Client: The target is a pentapeptide repeat-containing protein from Lactobacillus's relative Lapidilactobacillus: MTTTFILPNLQPAQFTDLLKVEDAYLSQVEINQQQVDQLEIYHAIIEQARLTQLDLTNCDLEKFDLNQVEIKNCDFSNCHFEEATFYQVHFVNCKLIGATFDQAYLGDVTFEHCQLSLTNWHQLTAKQTAFTDCDLSDADFSEAKLTKTTFSGSRLEQASFLGTSLKNLDLSESIFKNLGVQMGDLYGVKLDQEQAARFAQIFLNVKISDPTD

The starting minibinder has 75 residues: MTAEELEALLENGKFEMEVLNVELDEEEGEFRIEAYDPDNEDEIVTATIPVEDLKGKNERRIVSDVRDAFREALR

What is the site like?

Consultant: It spans neighbouring strands and loops, mixing tyrosines with acidic and basic side chains. Each effect reflects a model's assessment of the interface, so structures and outcomes alike are computed, not measured.

Client: What does K57Q/N58Q do in the binder's loop?

Consultant: It gives a predicted loss. Neither the start nor this variant docks convincingly, so contacts cannot explain it.

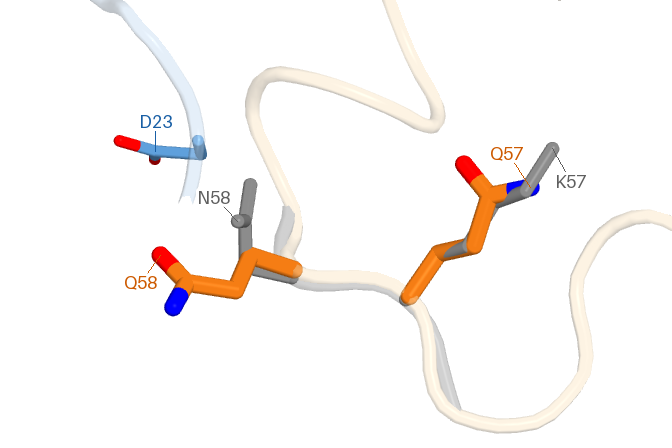
K57Q/N58Q near target Asp23, with the old binder laid onto the new pose; close-ups show old side chains gray, new ones orange and target residues blue. Here and below, any dashes link polar atoms that lie close in one sampled model; some don't hold up in repeat predictions, and the text doesn't count them.

Client: And K57R alone?

Consultant: Predicted binding is about the same. The loop keeps its positive charge, and the binder's placement remains uncertain.

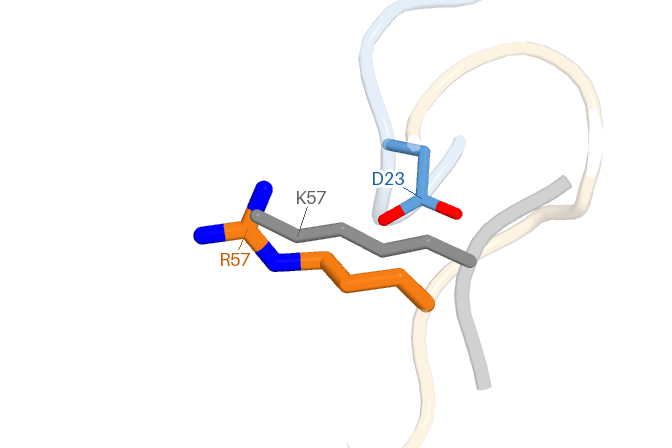
K57R near target Asp23.

Client: What about R75Q, at the binder's C-terminus?

Consultant: No real difference is expected. Removing this charge still yields no reliable pose, so the start remains the running best.

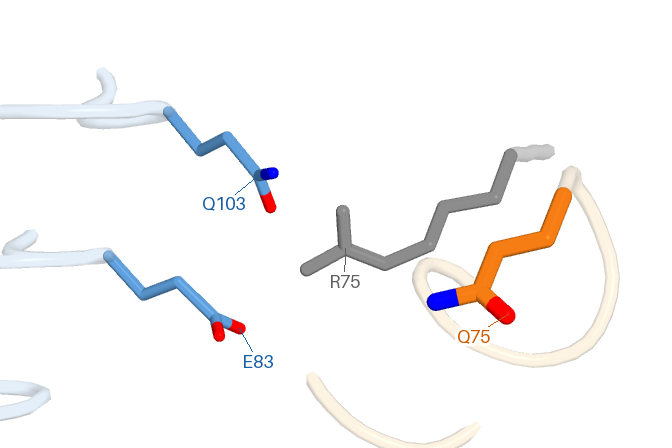
R75Q near target Glu83 and Gln103.

Client: How does K14N/N58P fare?

Consultant: It is predicted to bind more tightly and becomes the running best. A defined pose appears, with these two loop residues against target tyrosines: Asn14 on Tyr87 and Pro58 on Tyr25. Proline may stiffen its loop while offering a nonpolar ring, but the credit belongs to the pair.

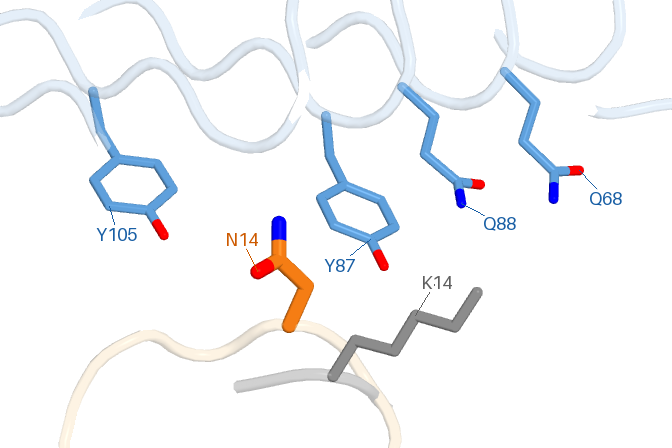
K14N with target Gln68, Tyr87, Gln88 and Tyr105.

Client: What follows from N14Q/P58E at those same positions?

Consultant: A large predicted loss. Both tyrosine contacts vanish as the pose becomes uncertain. Glutamine may be too long, or glutamate a poor substitute for proline's ring; this variant cannot separate the two.

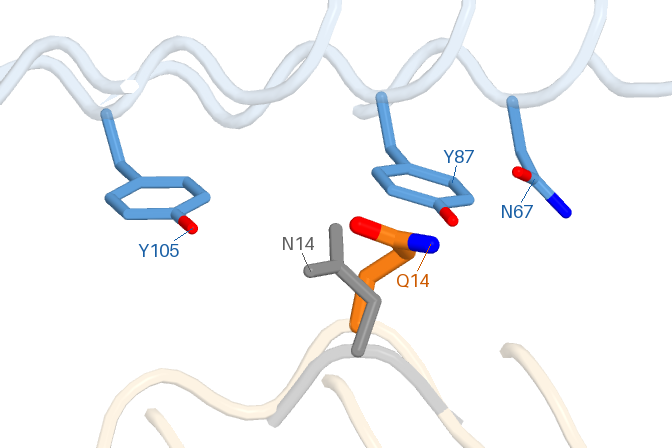
N14Q with target Asn67, Tyr87 and Tyr105, the variant laid onto the earlier pose.

Client: What about E52S?

Consultant: The prediction hardly moves. Neither glutamate nor serine at this loop position holds a lasting contact with the target.

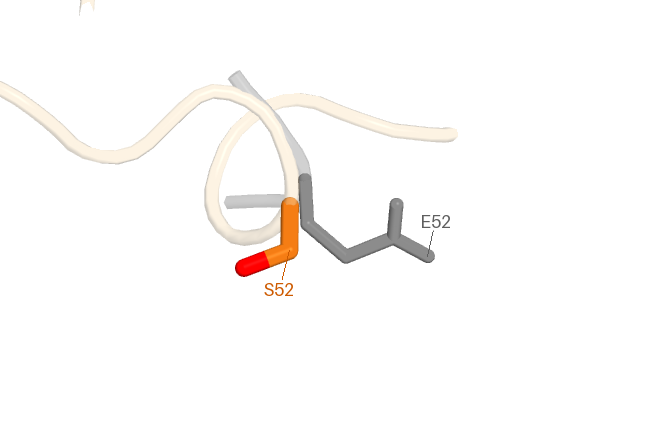
E52S, with no target residue close enough to draw.

Client: And K55S, in the same loop?

Consultant: It is expected to be neutral too. Neither side chain steadily engages the target, and neither serine change is kept.

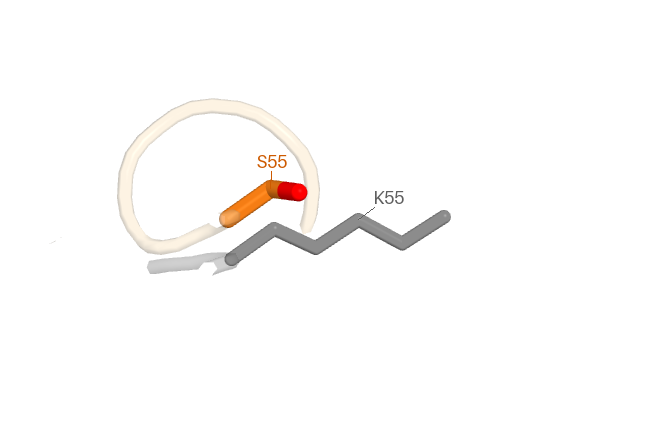
K55S, with no target residue within drawing range.

Client: How does E16L/R61L turn out?

Consultant: It is expected to hurt badly. In the running best, loop residue Glu16 rests on target Tyr105. Arg61, in the second helix, lies against target His43 and Ile45 and hydrogen-bonds to His43 and the backbone of Asp23 and His43. With the leucines, no dependable pose remains. Leucine's side chain cannot make those bonds, a plausible cause, though either change could be responsible.

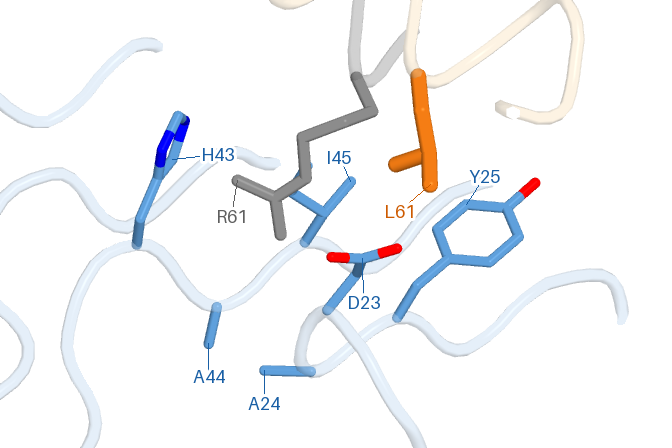
R61L with target Asp23, Tyr25, His43 and Ile45.

Client: What does D39K/K57G do in the loops?

Consultant: Predicted binding holds about level. Position 39 trades a salt bridge with target Lys145 for a hydrogen bond to the backbone of target Gln123, while the backbone of binder Pro38 picks up Lys145. Gly57 gives up only a glancing contact with target Asp23, and binder Arg61 stops resting on His43. The exchanges may cancel.

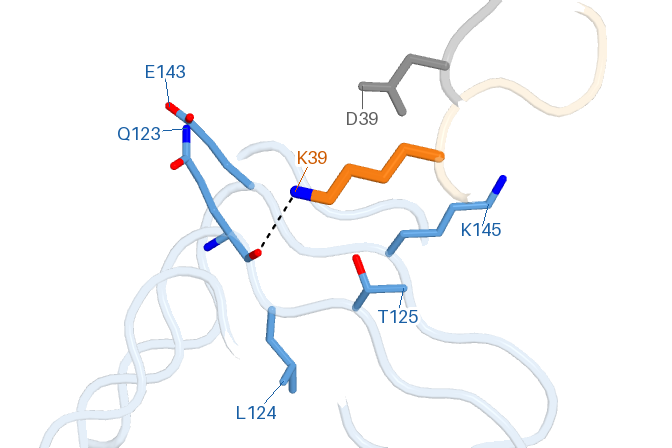
D39K with target Gln123, Thr125, Glu143 and Lys145.

Client: And R67N, in the second helix?

Consultant: Little change is predicted. Arg67 forms a salt bridge with target Asp65 and lies against Thr85; asparagine keeps neither. Binder Asp39 leaves target Lys145 and joins binder Asp37 in pairing with Lys127, which may compensate.

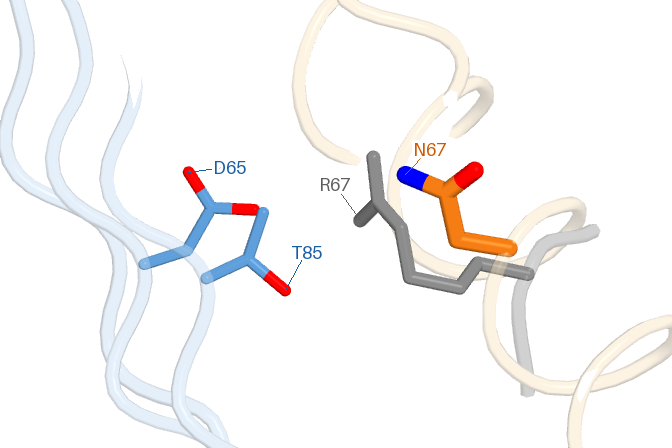
R67N with target Asp65 and Thr85.

Client: What about D65N, in that helix of the binder?

Consultant: It brings a predicted gain and is carried forward. Both side chains only graze target His43, but binder Lys57 gains a salt bridge with target Asp23. The benefit may be indirect, with one less negative charge freeing the lysine to pair across the interface.

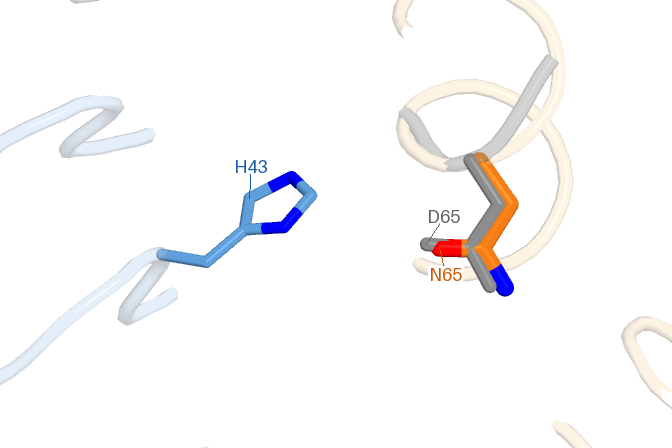
D65N beside target His43.

Client: How does R61Y/R67I compare?

Consultant: It is predicted to bind about as well as the running best. Tyr61 lies against target Asp23 and hydrogen-bonds to it, replacing arginine's backbone bonds and Ile45 contact. Ile67 loses the bridge to target Asp65 and just brushes Thr85. Other contacts reshuffle: binder Ser64 bonds to Asp65 and Glu72 pairs with target Lys63, while binder Arg71 loses its bridge to Glu83. Neither arginine seems indispensable here.

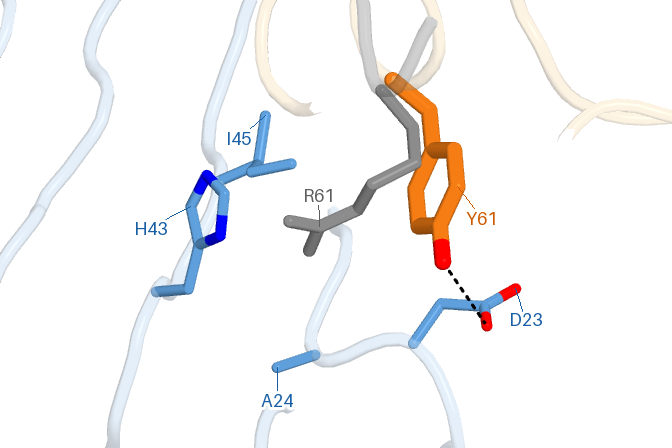
R61Y with target Asp23, Ala24, His43 and Ile45.

Client: And R60V, also in the second helix?

Consultant: That variant is predicted to bind far more weakly. Arg60 stretches across target Ile45, Glu47 and Asn67 and forms a salt bridge with Asp65. Valine touches only Tyr25 and Glu47, and further along the helix, Asp68 loses its contact with target Lys63 and Arg71 its bridge to Glu83. New loop contacts do not make up for it. This acidic patch probably suits a long, positive side chain.

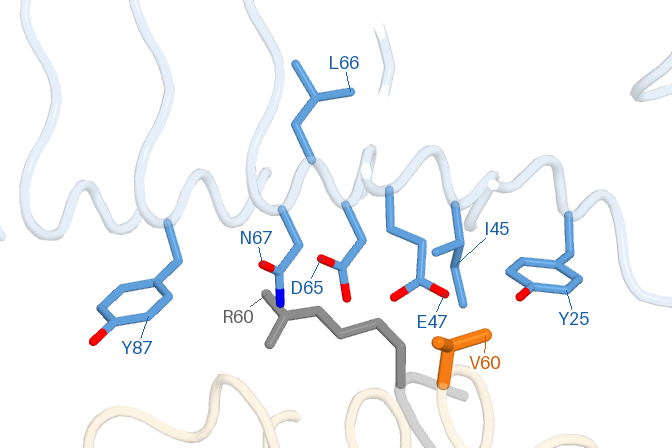
R60V with target Tyr25, Ile45, Glu47, Asp65 and Asn67.

Client: What comes of D39V/R67M?

Consultant: A predicted loss. Val39 only skims target Lys145 and Met67 finds no stable partner, so the bridges to Lys145 and target Asp65 both go. Binder Asp68 and Arg71 also lose their bonds to His43 and Glu83. Other variants give up either of the first two bridges at little cost, so perhaps the trouble is making both positions nonpolar, with too little compensation.

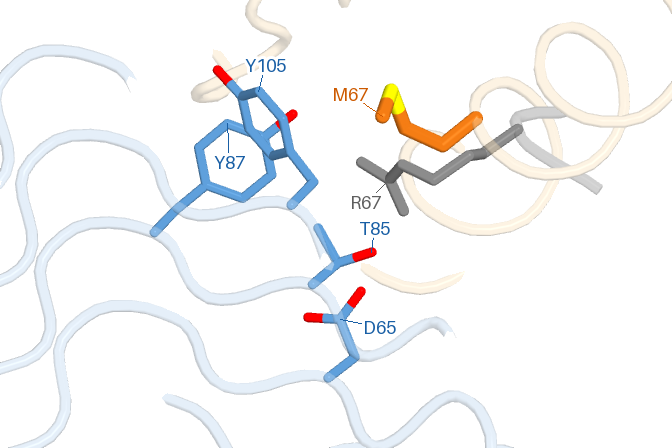
R67M with target Asp65, Thr85, Tyr87 and Tyr105.

Client: What about E16F?

Consultant: A large predicted gain makes it the running best. Glutamate rests on target Tyr105 alone, whereas phenylalanine covers Thr85, Tyr87 and Tyr105, a surface that plausibly suits an aromatic ring better than a charge. The pose shifts, and binder Asn14 now lies against target Asn67, hydrogen-bonding through both backbone and side chain. The gain comes despite losing the Asp39 bridge to Lys145, the Lys57 bridge to Asp23 and the Pro58 contact with Tyr25.

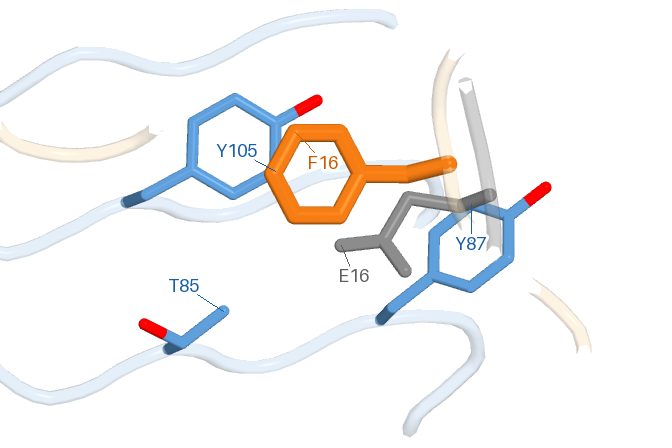
E16F with target Thr85, Tyr87 and Tyr105, the old binder laid onto the new pose.

Client: And D37N, in a binder loop?

Consultant: It is expected to hurt severely. Asp37 sits against target Lys127 in a salt bridge, while asparagine, similar in size but uncharged, keeps no steady contact. The pose shifts again: those three older contacts return, and binder Asn14 loses its Asn67 packing and backbone bond, plus a hydrogen bond to target Gln88. The charge probably anchors the newer arrangement.

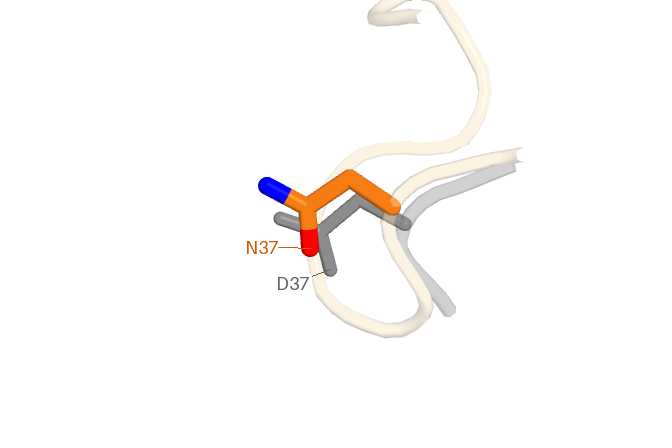
D37N, the old binder laid onto the new pose, with no target residue close enough to draw.

Client: Which design is best overall?

Consultant: The one carrying K14N/E16F/N58P/D65N, with a confidently modelled interface and far tighter predicted binding than the start: MTAEELEALLENGNFFMEVLNVELDEEEGEFRIEAYDPDNEDEIVTATIPVEDLKGKPERRIVSNVRDAFREALR

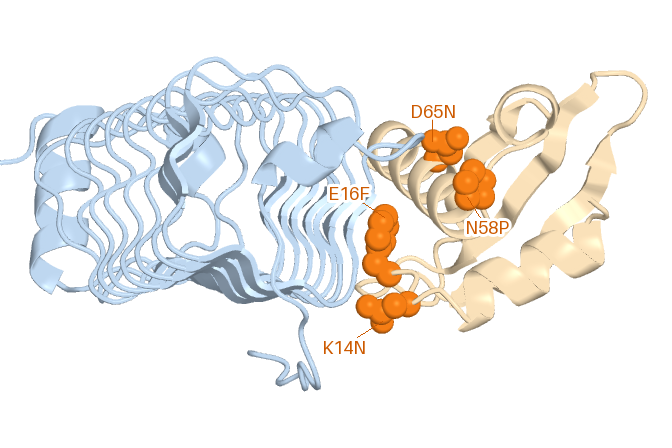
The final complex, target pale blue and binder pale orange, with side chains that differ from the start as orange spheres.

Client: So what does this target want from a binder?

Consultant: The predictions favor an aromatic ring at binder position 16, over target Thr85, Tyr87 and Tyr105, and a negative charge at 37, facing Lys127. They also favor a long, positive side chain at 60, where arginine ends up lying on Tyr25 and pairing with Glu47. Single changes support all three, as they do neutral asparagine over aspartate at 65.

Asn14 and Pro58 are favored as a pair, the first hydrogen-bonding to target Asn67 and Gln88, the second finally resting on Asp23. Binder Arg61, Ser64, Arg67, Asp68 and Arg71 supply polar contacts along the helix, and Leu74 and Arg75 reach target Tyr105 and Gln103 respectively. Positions 61 and 67 tolerate some substitutions, and 52 and 55 accept serine, at least before the pose shifts.

The predictions argue against neutralizing Asp37, shortening Arg60 to valine, and the combinations N14Q/P58E, E16L/R61L and D39V/R67M. They favor nonpolar bulk where it meets the Tyr87 and Tyr105 patch, with complementary charges around it.